Mutations at the interface of an antibody Fv designed against UPF0250 protein M301_2609

The target was UPF0250 protein M301_2609 from Pseudomonadota: MADIEPHTAPPLIDFPTDFPIKVMGNTESQFPETVILLIQTIVPTFNPENIESRISSSGKYTSLTCTVRVESQVQLDDIYRLISAHPLVKFAL

The starting design was an antibody Fv: VH: EVQLVQSGAEVKKPGESLKISCKGSGYSFSKDQIGWVRQMPGKGLEWMGYIIQFIEVIRYSEKFKVQVTISADKSISTAYLQWSSLKASDTAMYYCARRDLIKNPNSGYKVWGQGTLVTVSS VL: DIVMTQTPLSLSVTPGQPASISCRSSQSLLYSNGSTLLHWYLQKPGQSPQLLIYEASKRASGVPDRFSGSGSGTDFTLKISRVEAEDVGVYYCMQIRTQPYTFGQGTKVEIK

Folding the sequences together gives this model.
């Protein structure tokens, strides 16, 4: 029952900012590089050294926390749209 | 050493289709941004778009997105630029070029193909 | 689209003398992390473009130190401290700050 229309909660983010994007997918060698390249298509300066990786206790899932320097809500939304559409990405938070 | 080798010059008539190629060697091709640049006779450089095959992303300059198709075949490290129906105004030199985003995300197009001259005339 | 404007469009230089090429962008090429997304290319007669300067001021591998780039924001300069015969060709600035990526019109450098 937490499905509230997002237009009522405008972002209070003060841009530009370093924003942590958490991306979840199945554990495999291509997943981290895929996420890096996807972010880099929107943020040309994204440095992969800013990624924290964690693997689930079962080893089945990998979580990447990508700290991205973002300049606007539109840019941030574009990153999420691109990442979420990719087949290797289960979800992004 | 990284190289991009393009297909040879083409002489075509208006209305014909054409697919030109850009083959990478000596490096992993699929993770690179492979861009296409047009140079009309006596004119400057125009960015047309790019492909990153590894993530299946294709981006076009709005000017070119309905005029050409960019594609790639990862299995043979080859990118393509394709027209379904050539016009005389498509007469130009076409270059492919690569950027390595992961290692240097701020880099320009460092490696360029030798160019493919396309001539479209009646 | 970010418009890139080069001046002059043509330059005739005595060998051994300096040359300077200006590039101005219609919008800032600075990203908020401090990176400047402006590159310079040289296209020698009959050749593919070659990268000279990236990030406004960094020389690409193998480029002689007589080439230097400077500037920030919207105003950029490429300098050749001592022009040599091999430096003839057309120089382009290019921005990759925002798609579509765009080039300046080019500056033709000739030896007189």

The site had two parts. The heavy-chain loops covered a target helix on which Leu37 lay among the polar residues Gln30, Glu33 and Gln40. The light-chain loops met the target loop around Thr45 and the nearby Arg69 and Glu71. Residues were numbered sequentially along each chain. Nothing was measured in the laboratory; all structures and effects on binding were computed predictions.

The first mutant combined light-chain Tyr31 to Trp in CDR-L1 with light-chain Ile96 to Tyr in CDR-L3, and it ranked far worse than the start. Tyr31 had lain against target Val43, Thr45, Arg69 and Glu71, hydrogen-bonding to the Arg69 backbone and to Gln75, whereas Ile96 only grazed Pro44. The mutant could not be placed reliably, though losing the tyrosine hydroxyl was a plausible cost.

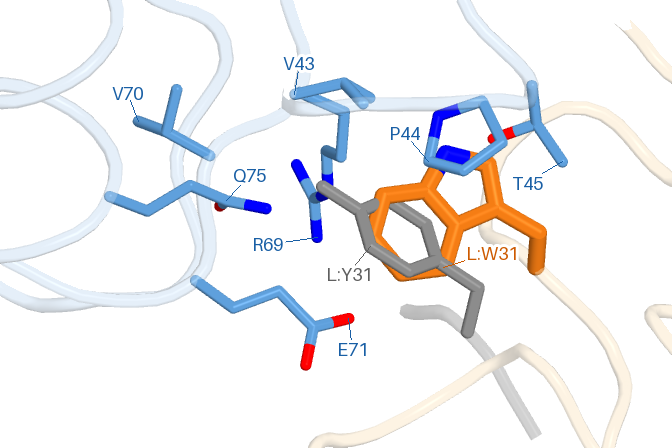
Light-chain Tyr31 to Trp near target Thr45, Arg69 and Gln75, with the old side chain gray, the new one orange and target residues blue. Only one of the repeated predictions is pictured each time, with dashes for its possible hydrogen bonds; only those that persist from model to model count as bonds in the text.

Heavy-chain Lys31 to Ile in CDR-H1, with light-chain Asn33 to Gln in CDR-L1, sharply decreased predicted affinity. The lysine had formed a salt bridge with target Glu33, and the asparagine a hydrogen bond with target Thr45. Isoleucine cannot pair with a charge, but no dependable complex emerged and neither mutation was isolated.

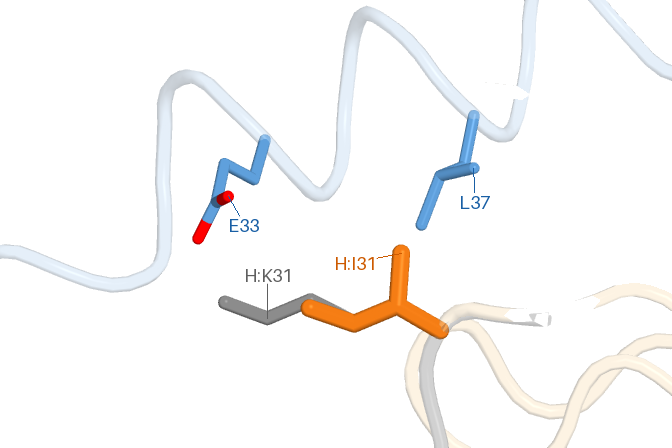
Heavy-chain Lys31 to Ile, overlaid on the earlier pose beside target Glu33 and Leu37.

With heavy-chain Ile52 to Trp in CDR-H2, the Fv was predicted to bind much more weakly. Ile52 had made only glancing contact with target Leu37 and Thr41. The mutant's position was uncertain, but the result suggested that this lightly engaged spot did not accommodate an indole ring.

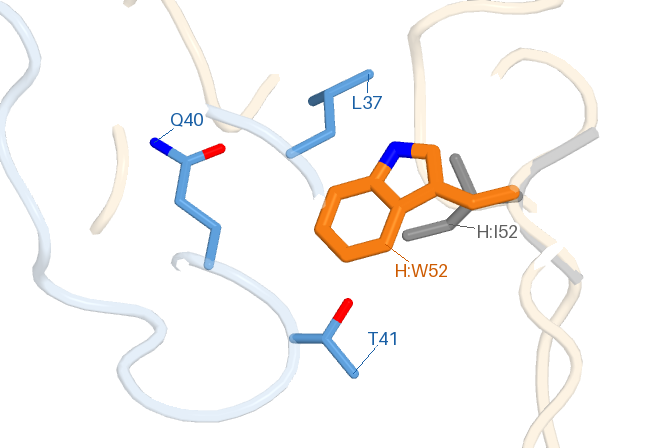
Heavy-chain Ile52 to Trp near target Leu37, Gln40 and Thr41.

Light-chain Tyr31 to Phe, paired with light-chain Arg97 to Tyr in CDR-L3, ranked far worse. The pair removed both the hydrogen-bonding hydroxyl of Tyr31 and the charge through which Arg97 formed a salt bridge with target Glu71. No clear binding mode remained, implying that aromatic rings could not stand in for these polar contacts.

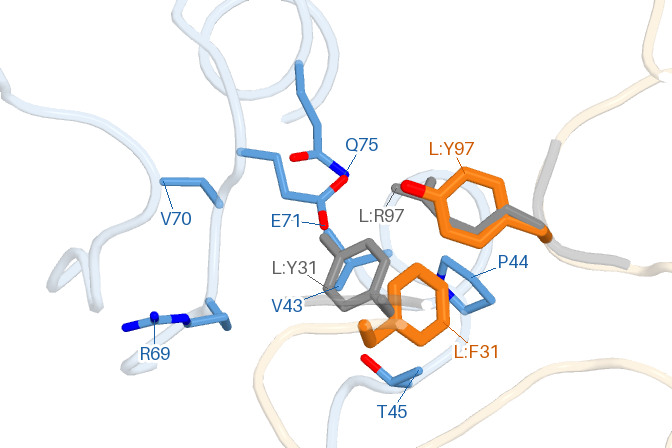
Light-chain Tyr31 to Phe and Arg97 to Tyr, overlaid on the earlier pose near target Arg69, Glu71 and Gln75.

Light-chain Ser32 to Trp in CDR-L1 greatly decreased predicted affinity. The serine had nestled against target Pro16 and Glu71 while hydrogen-bonding to Arg69 and Glu71. Tryptophan was probably too large for this polar niche, although its contacts could not be established.

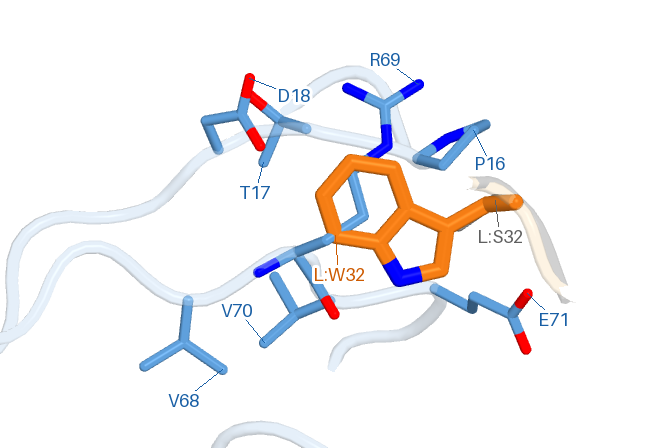
Light-chain Ser32 to Trp, overlaid on the earlier pose among target Pro16, Arg69 and Glu71.

A mutant carrying heavy-chain Phe54 to Leu in CDR-H2 and light-chain Asn33 to Asp was predicted to bind more tightly, and it replaced the start as the working design. Leu54 kept contact with target Gln30 and Leu37 but not Glu33. Asp33 retained the hydrogen bond to target Thr45 and also reached Arg69, whose positive charge may have suited a carboxylate. Elsewhere, heavy-chain Pro105 gained contact with target Phe46. The gain could not be assigned to either mutation alone.

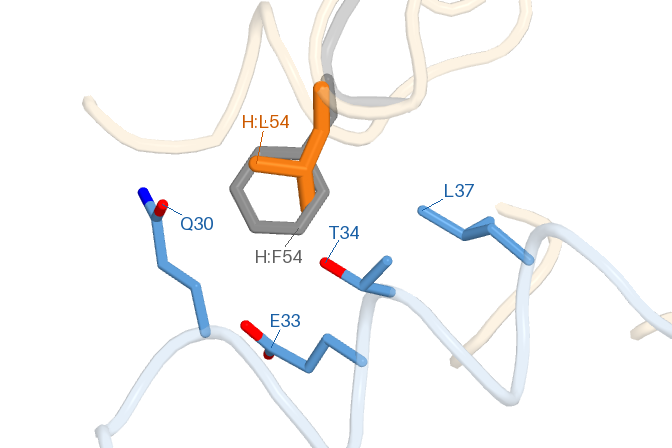
Heavy-chain Phe54 to Leu beside target Gln30, Glu33 and Leu37.

Heavy-chain Leu54 to Asn ranked worse than the new working design. Asparagine still touched target Leu37 but lost Gln30, and heavy-chain Pro105 parted from target Phe46. A polar amide seemed to cover this end of the helix less well than leucine.

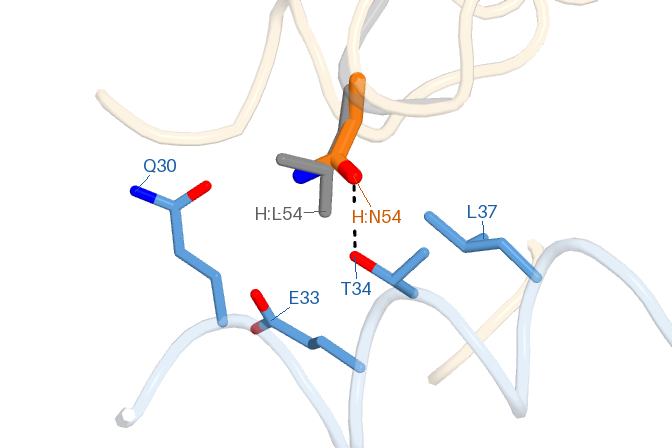
Heavy-chain Leu54 to Asn beside target Gln30 and Leu37.

Changing light-chain Arg97 to Asn caused a large decrease in predicted affinity. The shorter, neutral side chain could not maintain the salt bridge with target Glu71. Although no trustworthy structure resulted, this single mutation pointed to the charge pair as an important anchor.

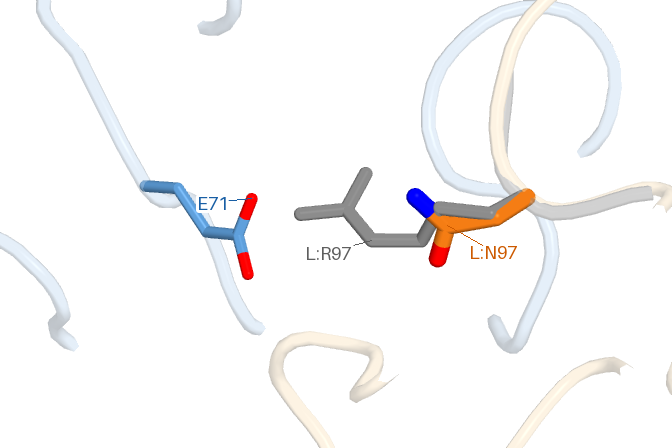
Light-chain Arg97 to Asn, overlaid on the earlier pose opposite target Glu71.

Heavy-chain Ile102 to Leu in CDR-H3 greatly increased predicted affinity and was carried forward. Leucine preserved the contacts with target Glu33 and Leu37 and added Ile36, even as heavy-chain Leu54 lost touch with target Leu37. Moving the side-chain branch one carbon outward apparently gave a closer hydrophobic fit to the helix.

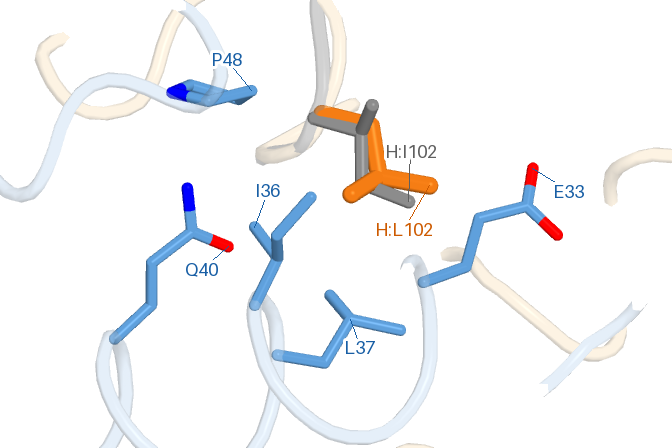
Heavy-chain Ile102 to Leu beside target Glu33, Ile36 and Leu37.

Heavy-chain Leu102 to Lys, together with the reversion of light-chain Asp33 to Asn, ranked far worse. Lysine formed a salt bridge with target Glu33 but gave up the packing against Glu33, Ile36 and Leu37, while Asn33 no longer reached target Arg69. Backbone hydrogen bonds from heavy-chain Leu101 to target Gln40 and from light-chain Ser32 to target Arg69 also disappeared. The new charge pair evidently did not offset these losses.

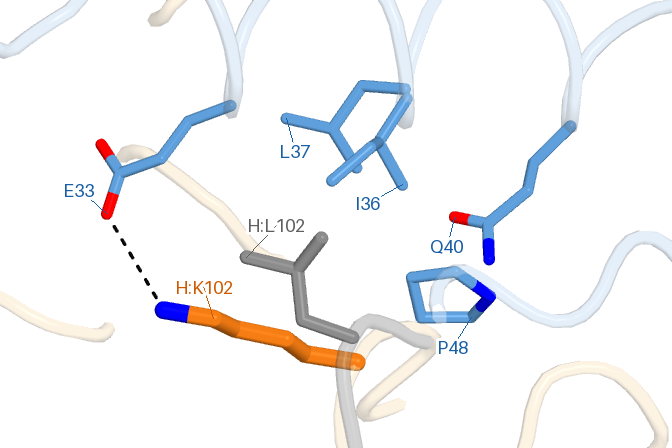
Heavy-chain Leu102 to Lys near target Glu33, Ile36, Leu37 and Gln40.

Heavy-chain Leu101 to Thr in CDR-H3 and light-chain Ser35 to Thr in CDR-L1 together ranked better, and both entered the working design. Thr101 surrendered leucine's packing against target Leu37 and Gln40, but kept the backbone hydrogen bond to Gln40 and added one from its side chain. Thr35 rested on target Thr45, as the serine had. Heavy-chain Leu54 regained target Leu37, heavy-chain Pro105 reached target Asn47, and light-chain Ser32 gained a hydrogen bond to target Arg69. The added polar bonding may have helped, but the mutations were not tested separately.

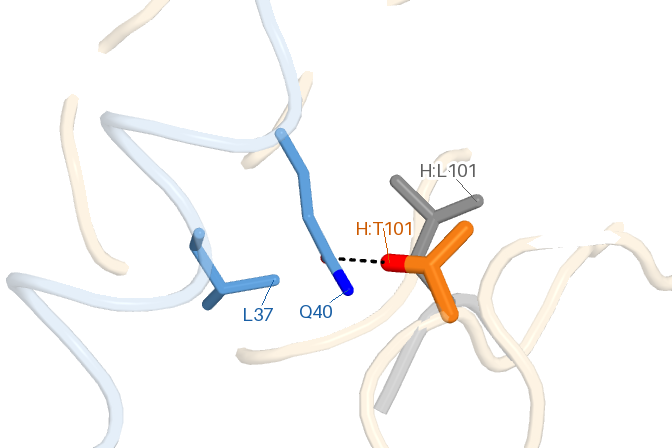
Heavy-chain Leu101 to Thr beside target Leu37 and Gln40.

The mutant with heavy-chain Ile52 to Glu and heavy-chain Pro105 to Phe, the latter in CDR-H3, was predicted to bind far more weakly. Pro105 had lain along target Thr45, Phe46, Asn47 and Pro48. Replacing its rigid ring may have reshaped the loop, and Glu52 would have brought a charge near target Leu37. The modelled complex was too uncertain to distinguish these explanations.

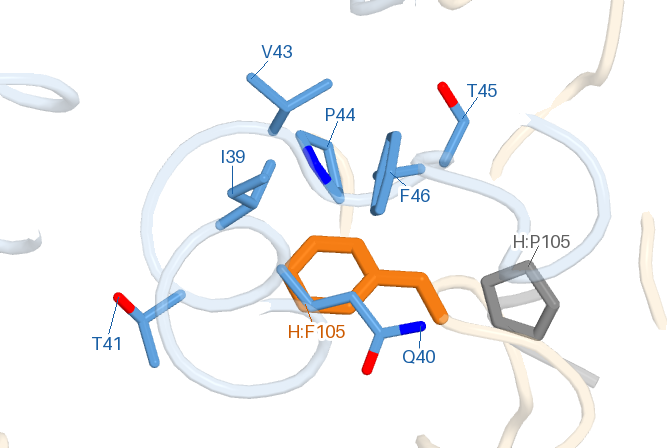
Heavy-chain Pro105 to Phe, overlaid on the earlier pose near target Pro44, Thr45 and Phe46.

Light-chain Tyr31 to Gln with light-chain Asp33 to Arg decreased predicted affinity steeply. Of the tyrosine's target partners, glutamine held only Thr45. Arg33 found a salt bridge with target Asp18 but sat close to the like charge of Arg69. Light-chain Ser32 lost its packing and backbone bond with target Glu71, and light-chain Thr35 left target Thr45. Heavy-chain Val57 newly touched target Thr41, apparently too little to make up for the loosened CDR-L1.

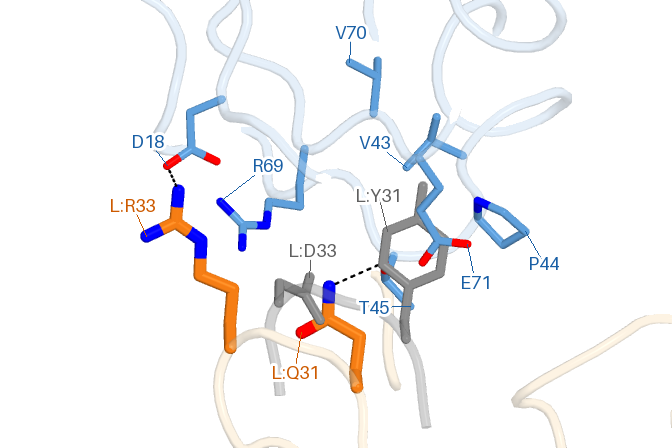
Light-chain Tyr31 to Gln and Asp33 to Arg among target Asp18, Thr45, Arg69 and Glu71.

Heavy-chain Lys31 to Arg, with heavy-chain Asn106 to Ser in CDR-H3, left predicted affinity essentially unchanged, and the pair was not kept. Arginine preserved the salt bridge to target Glu33, though not the packing, which suggested that the charge mattered most. Either residue at position 106 merely brushed target Pro44 and Thr45. Heavy-chain Pro105 lost target Pro48 at no evident net cost.

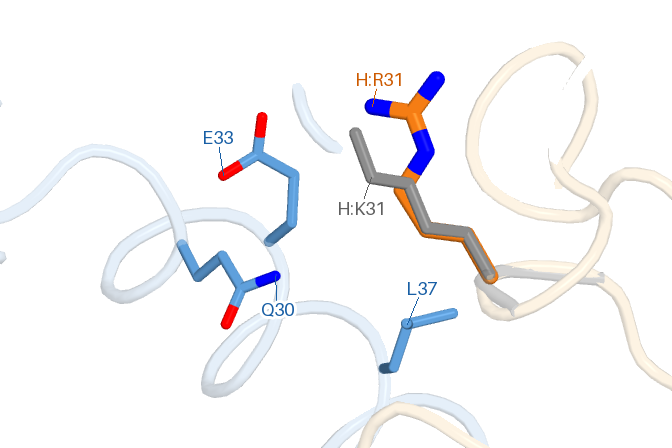
Heavy-chain Lys31 to Arg near target Gln30, Glu33 and Leu37.

Heavy-chain Ile52 to Asp ranked far worse and gave no well-defined complex. The isoleucine's slight contacts did not explain such sensitivity. Because both a bulky and an acidic replacement fared badly on their own, Ile52 may have supported the shape of the binding surface.

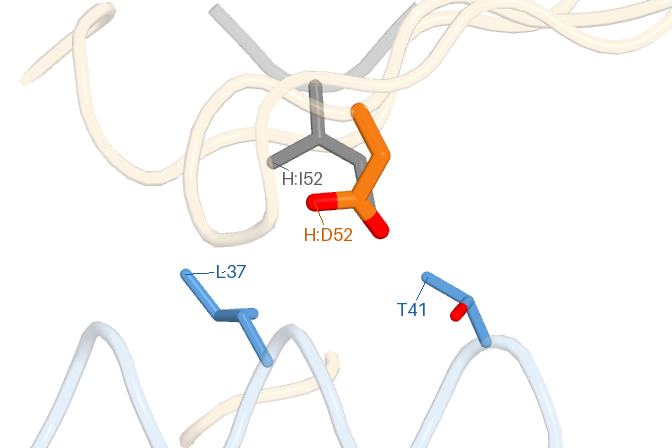
Heavy-chain Ile52 to Asp, overlaid on the earlier pose beside target Leu37 and Thr41.

With light-chain Ser32 to Arg, predicted binding became much weaker. Arginine still lay against target Pro16 and Glu71 but made none of the serine's hydrogen bonds to Arg69 and Glu71, and heavy-chain Pro105 lost target Asn47. Like the tryptophan mutant, this suggested that the network depended on a small polar residue.

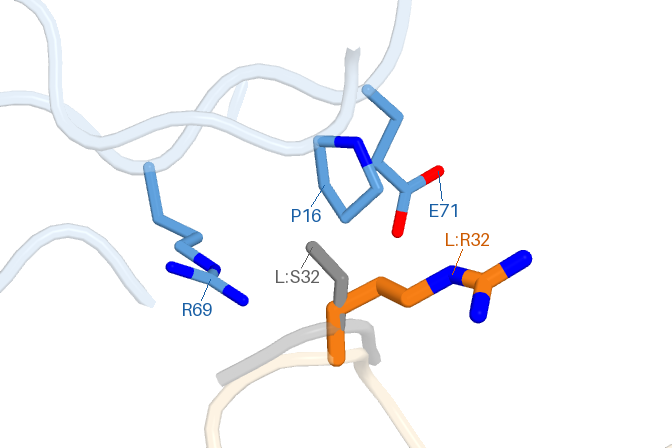
Light-chain Ser32 to Arg among target Pro16, Arg69 and Glu71.

Light-chain Asp33 to Ser combined with light-chain Arg97 to Phe ranked far worse. Ser33 scarcely reached target Thr45, and Phe97 exchanged the salt bridge with target Glu71 for a faint contact with Pro44. Light-chain Tyr31 also lost its hold on target Val43 and Arg69, including the hydrogen bond to the Arg69 backbone, so the light-chain contacts appeared to depend on one another.

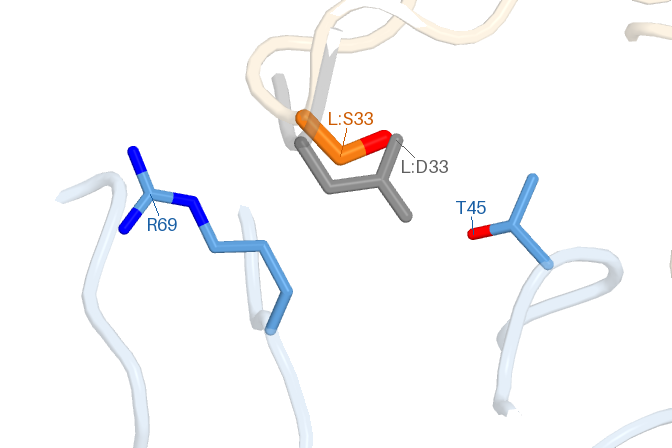
Light-chain Asp33 to Ser beside target Thr45 and Arg69.

The best design overall carried heavy-chain Phe54 to Leu, Leu101 to Thr and Ile102 to Leu, with light-chain Asn33 to Asp and Ser35 to Thr. It ranked far better than the start, and its interface was modelled with confidence.

Its sequence was: VH: EVQLVQSGAEVKKPGESLKISCKGSGYSFSKDQIGWVRQMPGKGLEWMGYIIQLIEVIRYSEKFKVQVTISADKSISTAYLQWSSLKASDTAMYYCARRDTLKNPNSGYKVWGQGTLVTVSS VL: DIVMTQTPLSLSVTPGQPASISCRSSQSLLYSDGTTLLHWYLQKPGQSPQLLIYEASKRASGVPDRFSGSGSGTDFTLKISRVEAEDVGVYYCMQIRTQPYTFGQGTKVEIK

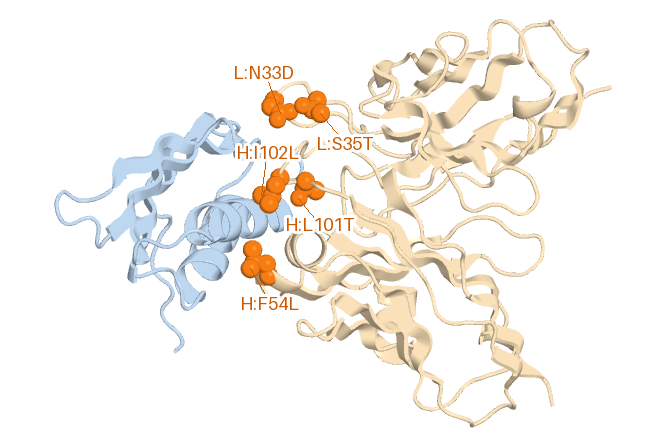
The final complex, with the target pale blue, the binder pale orange and side chains that differ from the start as orange spheres.

On the target helix, the predictions favored well-fitted aliphatic side chains bordered by polar partners. Heavy-chain Leu102, against target Ile36 and Leu37, gave the clearest single gain. Around it, heavy-chain Leu54 and Ile55 covered the helix, a positive charge at heavy-chain position 31 paired with target Glu33, and heavy-chain Thr101 hydrogen-bonded to target Gln40. Heavy-chain Pro105 lined the adjoining target loop.

Around target Thr45, Arg69 and Glu71, the predictions favored precise polar chemistry from the light chain: tyrosine at 31, a small serine at 32, aspartate at 33 and a salt-bridging arginine at 97. They disfavored bulk at light-chain position 32, loss of the charge at light-chain position 97, and bulky or acidic residues at heavy-chain position 52. Mutants that gained a salt bridge while giving up established packing and hydrogen bonds were also predicted to bind far more weakly.